Scientist: The target is a STAS domain-containing protein from Verrucomicrobiota: MKQNLDITTGTLTVAFPGDVLSTNVDSLRQATFAALESPEIKNSAWMTLRLDLTAAKMVDSAGLNLIVSIIKAVKSRGGSVRATVGNPNVYRTFIFTRLDKQLELAQAA

The starting binder is a nanobody, numbered sequentially along its chain: QVQLQESGGGLVQPGGSLRLSCAASGSISSDFVVGWYRQAPGKQRELVAAIYSNGTINYADSVKGRFTISRDNAKNTVYLQMNSLKPEDTAVYYCTALSRAEPTRYWGQGTQVTVSS

Here is the predicted structure of the unmutated complex.
Amino acid sequence: MKQNLDITTGTLTVAFPGDVLSTNVDSLRQATFAALESPEIKNSAWMTLRLDLTAAKMVDSAGLNLIVSIIKAVKSRGGSVRATVGNPNVYRTFIFTRLDKQLELAQAA
Amino acid sequence: QVQLQESGGGLVQPGGSLRLSCAASGSISSDFVVGWYRQAPGKQRELVAAIYSNGTINYADSVKGRFTISRDNAKNTVYLQMNSLKPEDTAVYYCTALSRAEPTRYWGQGTQVTVSS
């Protein structure tokens, strides 16, 4: 997992390195929330979390639950989530589960 | 486009108070995140306080309980009330506004606050 804070745009980017599944979701959750709680990020006036899922070919129900908890955490501080997915099946999963109604969804090539 | 102008800085003794104001040109709606950063000589610019669009307020740990941020949307103005000032609060204070719709951060020119005997 990689992250970058752009103070100029107020955008925090979090990039997941691959699939988001029950087998790795606990590690991704710990890394993501540790970053959100770090002084550099917690004490910065950022507004948008860009969740880069372009490396994911699969997201299961445990992965979707993680994404929902990230959305809740960001919204609780007044922010919003913008997710980018690459794989068409992941994109369709977001649509079918209505997760596209809780964030701004974009599909990359 | 938003232009920000700070006022209210100056020289004050330790324990004193100052109130900073930031007047915005153009429309600053409740959808903006507004706040204050400061930069002391030789240090990086750091967050002091911010008000998010949902009303959530974030203060730097070093100013909690001493500083109060507020906004008046009707006057297009952001305030920072600084009480119990310390020499380590000496810095240039910058007003900032961040728009979600045009994700860009606007900065004011800064106002000097000096806390010295």

Colleague: Every structure and binding effect here is a computed prediction, presumably reasonable but not measured.

Scientist: The first variant pairs Y52D in the binder's CDR2 loop with R105K in CDR3. The starting design, our reference, has no reliable placement on the target, so neither old residue has known contacts. Is binding enhanced?

Colleague: No, it is predicted to be diminished. The variant has no reliable placement either, so contacts cannot explain why.

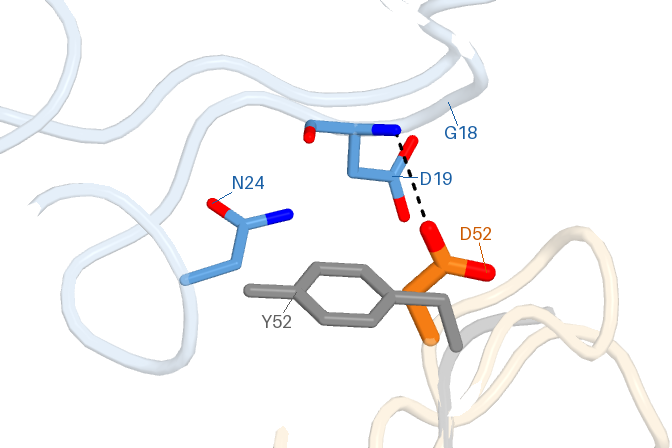
Y52D near target Gly18, Asp19 and Asn24, with the old binder laid onto the new pose, the old side chain gray, the new one orange and target residues blue. Only one of the repeated predictions is pictured each time, with dashes for its possible hydrogen bonds; some don't hold up in repeat predictions, and the text doesn't count them.

Scientist: Y52W and N54Y enlarge two CDR2 residues, again without established partners. Is it true that they impair recognition?

Colleague: True, modelled recognition is impaired. The added aromatic surface still yields no definite binding mode.

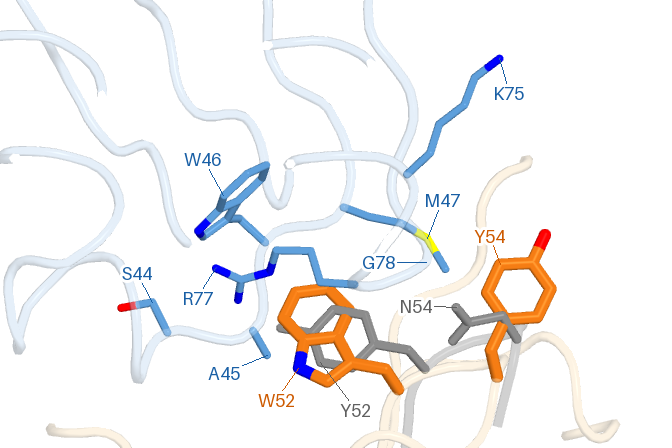
Y52W and N54Y, with target Ser44 to Met47, Lys75, Arg77 and Gly78.

Scientist: N58I replaces a polar CDR2 residue, also without known contacts, with a hydrophobic one. Tell me plainly whether it helps or harms.

Colleague: It helps greatly in the prediction, and this variant becomes the reference. The binder now docks in a defined way, with Ile58 grazing target Lys42, Ser44, Ala45 and Arg77. Isoleucine may suit the hydrocarbon parts of those side chains, though such light contact hardly explains so large a gain.

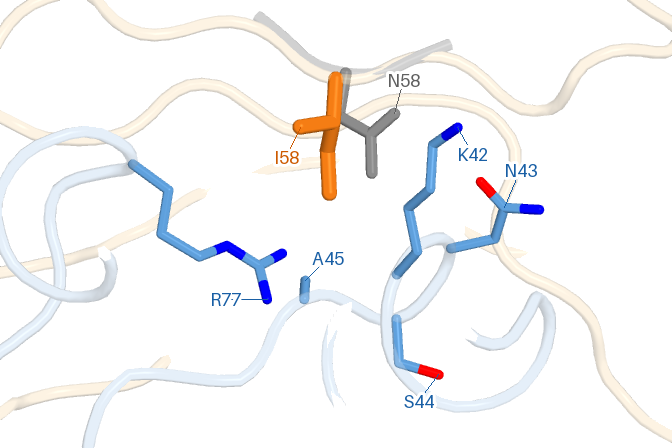
N58I, with target Lys42 to Ala45 and Arg77.

Scientist: Now Y52D and R105K return. Binder Tyr52 lies against target Trp46, Arg77 and Gly78, hydrogen bonding to Arg77 and the Trp46 backbone. Binder Arg105 rests on target Ile7 and Thr8 and bonds to their backbones and that of Ala45. Is this variant worse than the reference?

Colleague: Yes, predicted binding is far worse, and the defined docking is lost. Aspartate probably cannot replace the ring's reach and packing, nor lysine the multiple hydrogen bonds of arginine, but their effects are not separated.

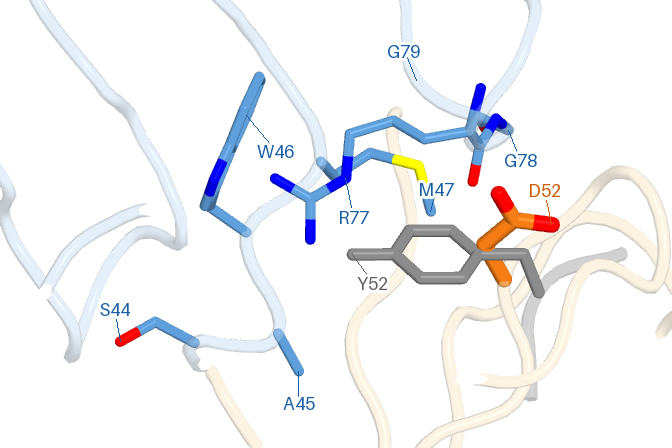
Y52D laid onto the earlier design's pose, with target Ser44 to Met47 and Arg77 to Gly79.

Scientist: Binder Thr56 bonds to the target's Ser76 backbone and leans on Arg77, while binder Leu98 in CDR3 sits against target Gly10, Trp46 and Met47. After T56I and L98F, how well does it bind?

Colleague: Probably far less well, with no dependable arrangement predicted. Isoleucine lacks threonine's hydroxyl, and phenylalanine may crowd the hydrophobic patch. Either could be responsible.

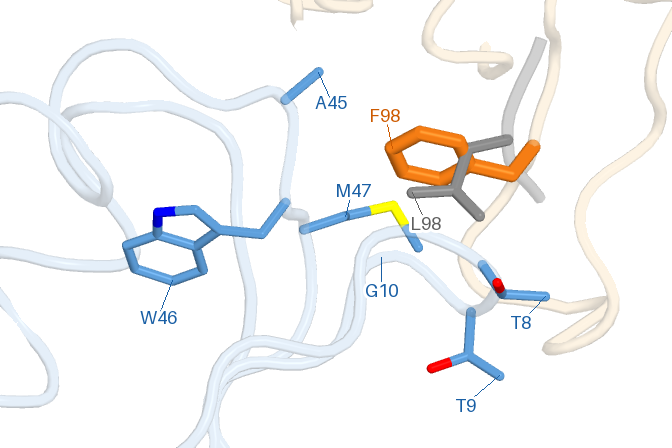
L98F, with target Thr8 to Gly10 and Ala45 to Met47.

Scientist: Binder Phe32 in CDR1 only brushes target Met47, and binder Asn54 skims target Lys75 to Gly78. Tell me if F32D with N54Y compromises binding.

Colleague: Yes, predicted binding is severely compromised, and the binder's position becomes uncertain. Aspartate might unsettle CDR1, or tyrosine might be too large beside the end of the target's helix.

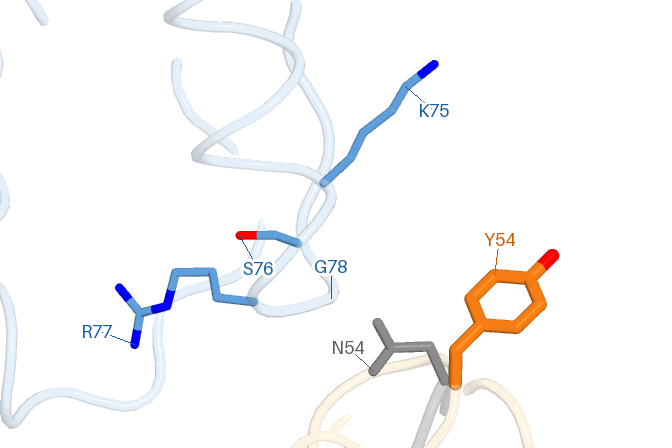
N54Y laid onto the earlier design's pose, with target Lys75 to Gly78.

Scientist: L98I and T104H both alter CDR3. Leu98 meets target Gly10, Trp46 and Met47, and binder Thr104 just reaches target Thr8. Do these changes enhance binding?

Colleague: Yes, computed binding is enhanced, and both join N58I in the reference. Ile98 keeps target Trp46 and Met47, binder His104 grazes target Thr8 and Thr9, and binder Arg100 gains a hydrogen bond to the target's Gly79 backbone. The loop may seat better, though neither change can be credited alone.

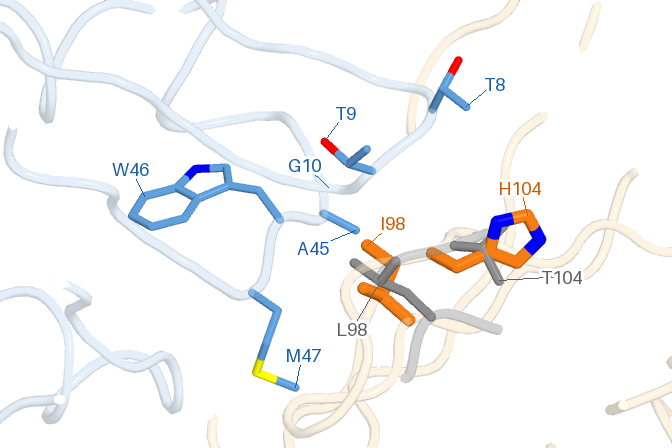
L98I and T104H, with target Thr8 to Gly10 and Ala45 to Met47.

Scientist: F32Y adds a hydroxyl to the ring that brushes target Met47. Suppose I say it impairs recognition. True?

Colleague: Not true; predicted recognition stays steady, and the reference stands. Tyr32 makes the same faint contact, so its hydroxyl seems to add nothing.

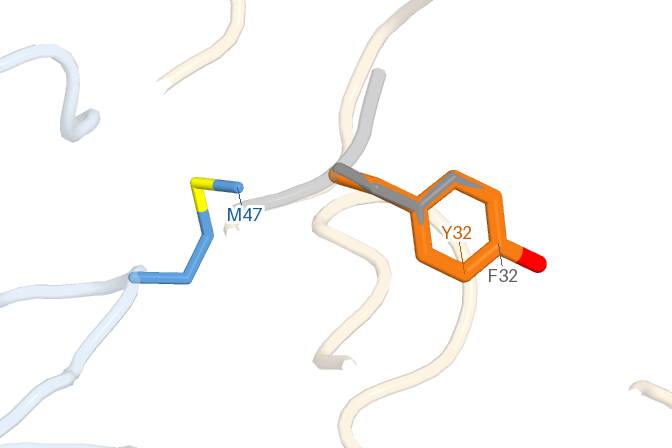
F32Y beside target Met47.

Scientist: Binder Tyr59 has no consistent target contact, and binder Ala101 hydrogen bonds through its backbone to target Arg82. Does Y59N with A101R help or harm?

Colleague: Neither, really, by the prediction, so neither is kept. Asn59 also lacks a partner, and Arg101 retains the bond, which needs no particular side chain. Binder Pro103 settles against target Thr9, while binder Arg100 loses its bond to target Gly79, perhaps an even trade.

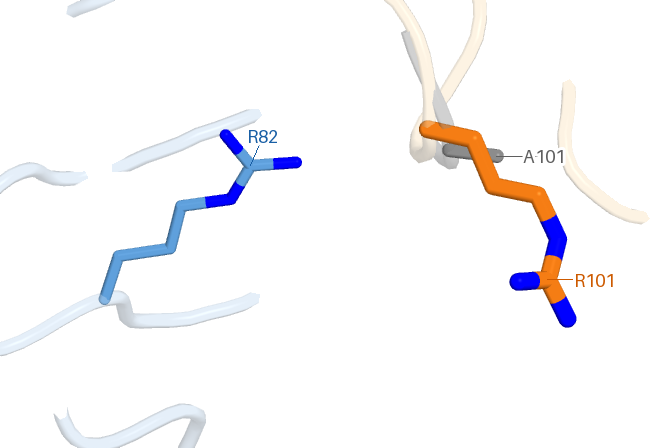
A101R beside target Arg82.

Scientist: Next come T56S and P103Q. Thr56 engages target Ser76 and Arg77, and Pro103 in CDR3 lightly touches target Thr9, Thr11 and Arg82. Does this variant bind worse than the reference?

Colleague: Yes, it is expected to be far worse. Ser56 preserves threonine's contacts, and Gln103 grazes target Thr9, Thr48 and Arg82. However, binder Ile98 trades target Met47 for Ala45, and binder Arg100 loses its bonds to the target's Gly78 and Gly79 backbones. Proline's rigid ring may hold CDR3 in shape, although T56S could contribute.

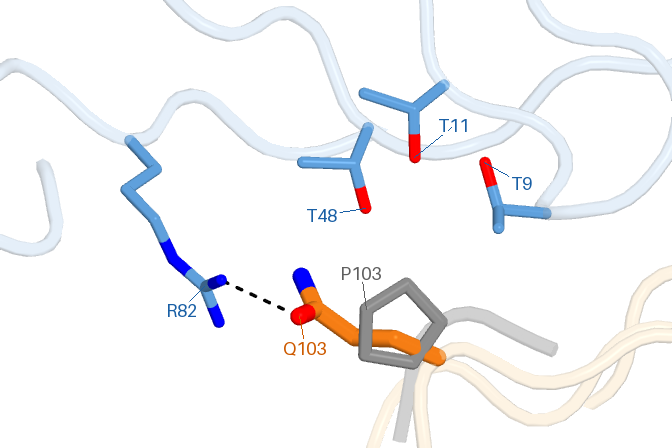
P103Q, with target Thr9, Thr11, Thr48 and Arg82.

Scientist: D31N neutralizes a CDR1 residue at the edge of target Met47, and P103G removes that same lightly touching proline. How well does the binder do afterwards?

Colleague: Less well, according to the prediction. Asn31 still brushes target Met47, binder Gly103 grazes only target Thr9, and binder Arg100 loses the same two bonds. Flexible glycine plausibly loosens the loop, though the lost charge may matter too.

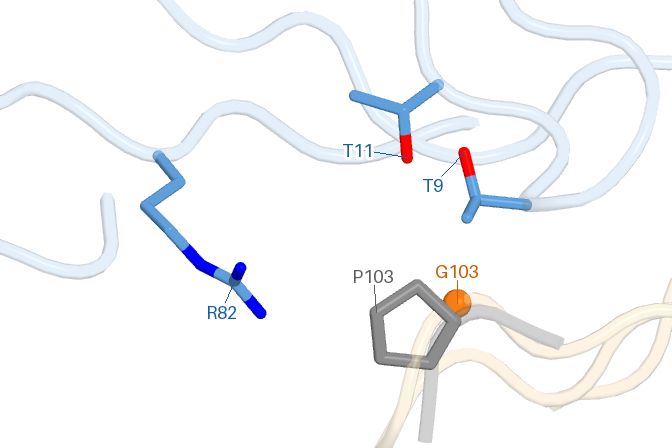
P103G, with target Thr9, Thr11 and Arg82.

Scientist: F32L and P103N replace the ring near target Met47 and the proline near target Thr9, Thr11 and Arg82. Is binding compromised?

Colleague: Yes, modelled binding is compromised. Leu32 keeps its faint contact, and Asn103 even hydrogen bonds to target Thr11, yet both bonds from binder Arg100 to the glycines vanish again. That recurring loss suggests proline supports its neighbors, although it is never changed alone.

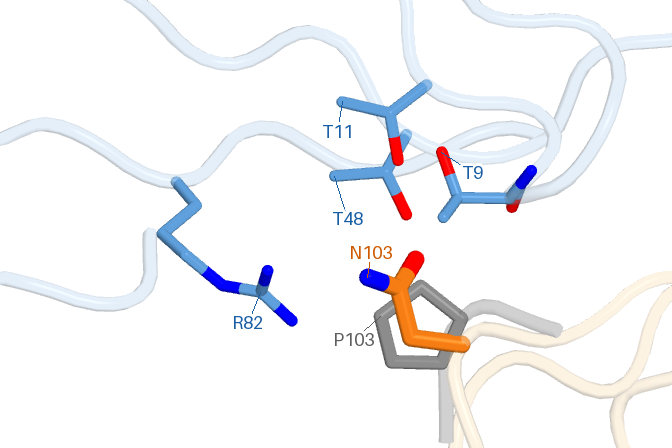
P103N, with target Thr9, Thr11, Thr48 and Arg82.

Scientist: Binder Asp31 scarcely reaches target Met47. Is binding enhanced by D31M alone?

Colleague: No, it is predicted to be greatly diminished, with no trustworthy docking. The slight original contact does not explain this; perhaps CDR1 needs a polar residue here.

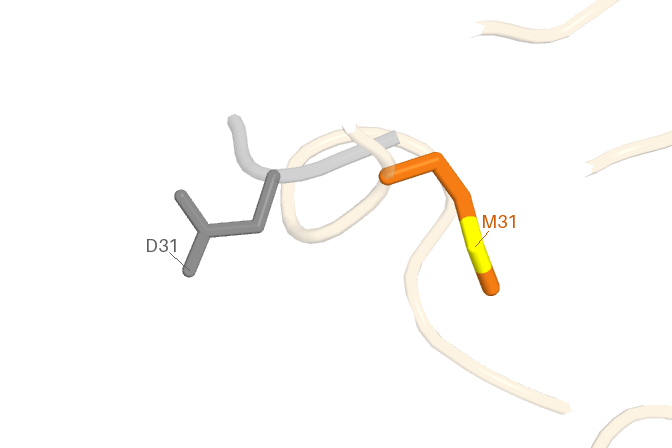
D31M laid onto the earlier design's pose, with no target residue close enough to draw.

Scientist: Binder Tyr52 bonds to target Arg77 and the Trp46 backbone and rests against Arg77 and Gly78. Binder Ile58 skims target Lys42, Ser44 and Arg77. Y52F with I58V would impair recognition: true?

Colleague: True, predicted recognition is badly impaired, and no clear placement survives. Phenylalanine lacks the hydrogen-bonding hydroxyl, and valine is one carbon smaller than isoleucine. Either small deletion might account for it.

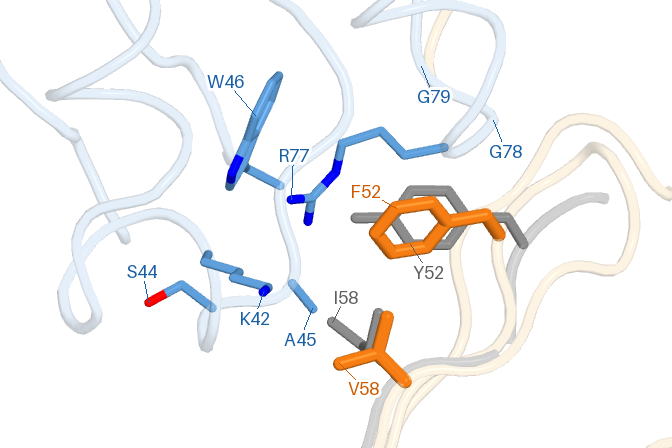
Y52F and I58V laid onto the earlier design's pose, with target Lys42, Ser44 to Trp46 and Arg77 to Gly79.

Scientist: Binder Ser53 in CDR2 has no lasting target contact, and the binder's Ala101 backbone bonds to target Arg82. Plainly, does S53G with A101R help or harm?

Colleague: It helps predicted binding, and both changes enter the reference. Gly53 has no regular partner and Arg101 only grazes target Arg82, so contacts do not explain the gain. Since A101R gives no benefit alongside Y59N, glycine may be letting CDR2 turn more comfortably, but no variant isolates it.

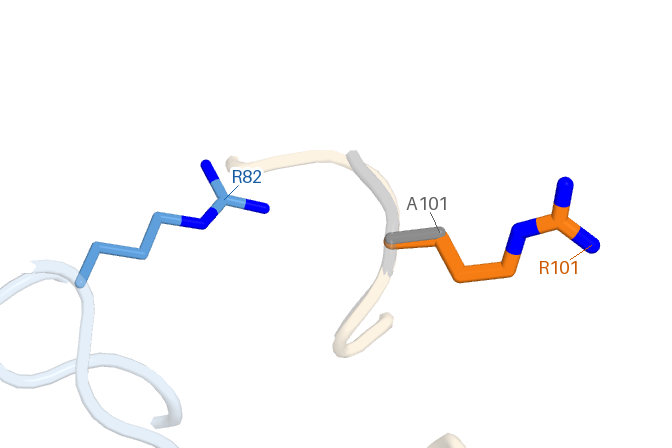
A101R beside target Arg82.

Scientist: Binder Val33 in CDR1 presses on target Met47. Binder Asn54 now bonds to the target's Lys75 and Ser76 backbones and lies against Gly78. Is V33L with N54T worse than the reference?

Colleague: Yes, far worse in the prediction. Leu33 spreads across target Ala45, Trp46 and Met47, and binder Leu47 gains target Ser44. But binder Thr54 keeps only the packing against Gly78, and binder Arg105 stops packing against target Ile7. The extra hydrophobic contact apparently cannot repay the lost hydrogen bonds, and may itself shift the binder.

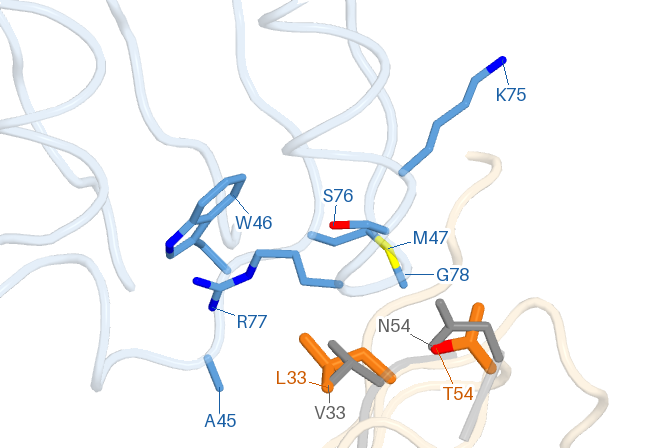
N54T and V33L, with target Ala45 to Met47 and Lys75 to Gly78.

Scientist: Binder Arg101 grazes target Arg82, and binder His104 grazes target Thr8 and Thr9. After R101Y and H104K, how well does it bind?

Colleague: About as well as before, the prediction suggests, so the reference stays. Both new residues make the same light contacts, as might be expected at tolerant positions on the rim.

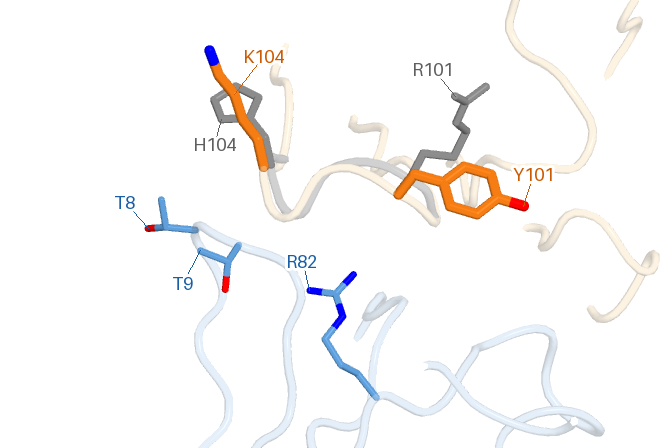
H104K and R101Y, with target Thr8, Thr9 and Arg82.

Scientist: Binder Tyr52 still engages target Trp46, Arg77 and Gly78, and binder Pro103 still skims target Thr9, Thr11 and Arg82. Tell me if Y52N with P103R compromises binding.

Colleague: Yes, computed binding suffers heavily, and the docking becomes unreliable. Asparagine can hydrogen bond but is probably too short to stand in for tyrosine, and losing proline may add to the damage.

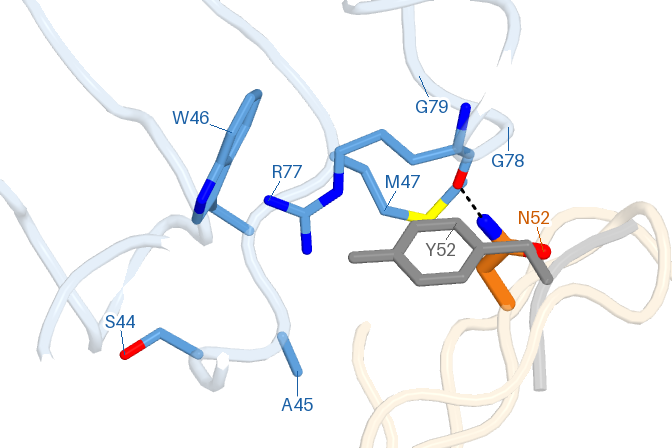
Y52N, with target Ser44 to Met47 and Arg77 to Gly79.

Scientist: Y52Q and P103W replace those same two residues, with the same starting contacts. Is binding enhanced?

Colleague: No, it is predicted to fall sharply, again without a settled placement. Glutamine reaches farther than asparagine but offers no aromatic face, and tryptophan cannot restrain a backbone as proline does. Both may count.

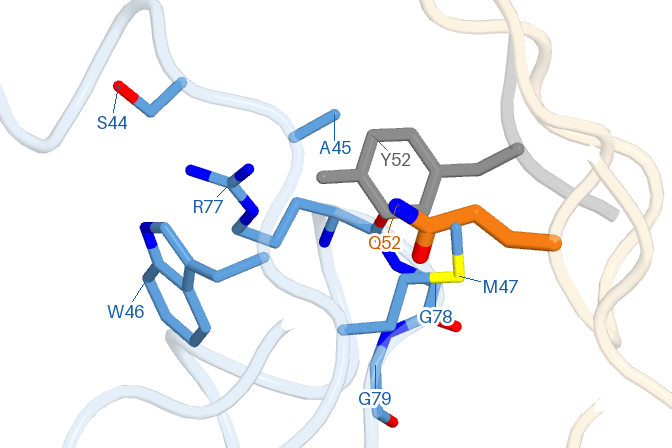
Y52Q, with target Ser44 to Met47 and Arg77 to Gly79.

Scientist: Which design is best overall?

Colleague: The one carrying S53G, N58I, L98I, A101R and T104H, which has a confidently modelled interface and is predicted to bind far better than the start: QVQLQESGGGLVQPGGSLRLSCAASGSISSDFVVGWYRQAPGKQRELVAAIYGNGTIIYADSVKGRFTISRDNAKNTVYLQMNSLKPEDTAVYYCTAISRREPHRYWGQGTQVTVSS

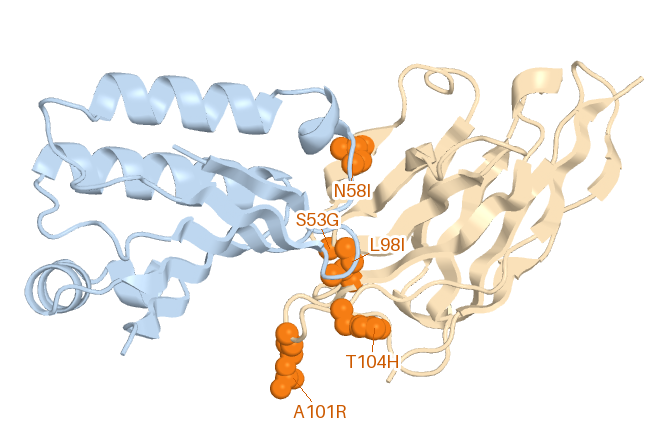
The whole final complex, with the target pale blue, the binder pale orange and side chains that differ from the start as orange spheres.

Scientist: What does this target want from a binder?

Colleague: The predictions favor hydrogen bonds to its exposed backbone, arranged around compact hydrophobic packing. Binder Val33 and Ile98 cover target Met47, with Ile98 also meeting target Trp46. In the binder's framework, Tyr37 bonds to the target's Ala45 backbone and Leu47 rests on target Asn43.

In CDR2, they favor tyrosine at 52, offering both ring and hydroxyl to target Trp46 and Arg77, and small polar Asn54 and Thr56 for the helix backbone at target Lys75 and Ser76. Isoleucine at 58 is the only change with a large predicted gain by itself, and glycine suits 53.

In CDR3, they favor long hydrogen-bond donors: Arg100 for the target's Gly78 and Gly79 backbones, and Arg105 for those of Ile7 and Ala45. Binder Pro103 probably braces this loop, while positions 101 and 104 tolerate variety.

The predictions argue against replacing binder Tyr52 or Pro103, adding bulk at 33, 54 or 98, and removing the hydroxyl at 56, though all that evidence comes from paired changes. They also disfavor methionine at 31, where a residue that hardly touches the target still seems to matter.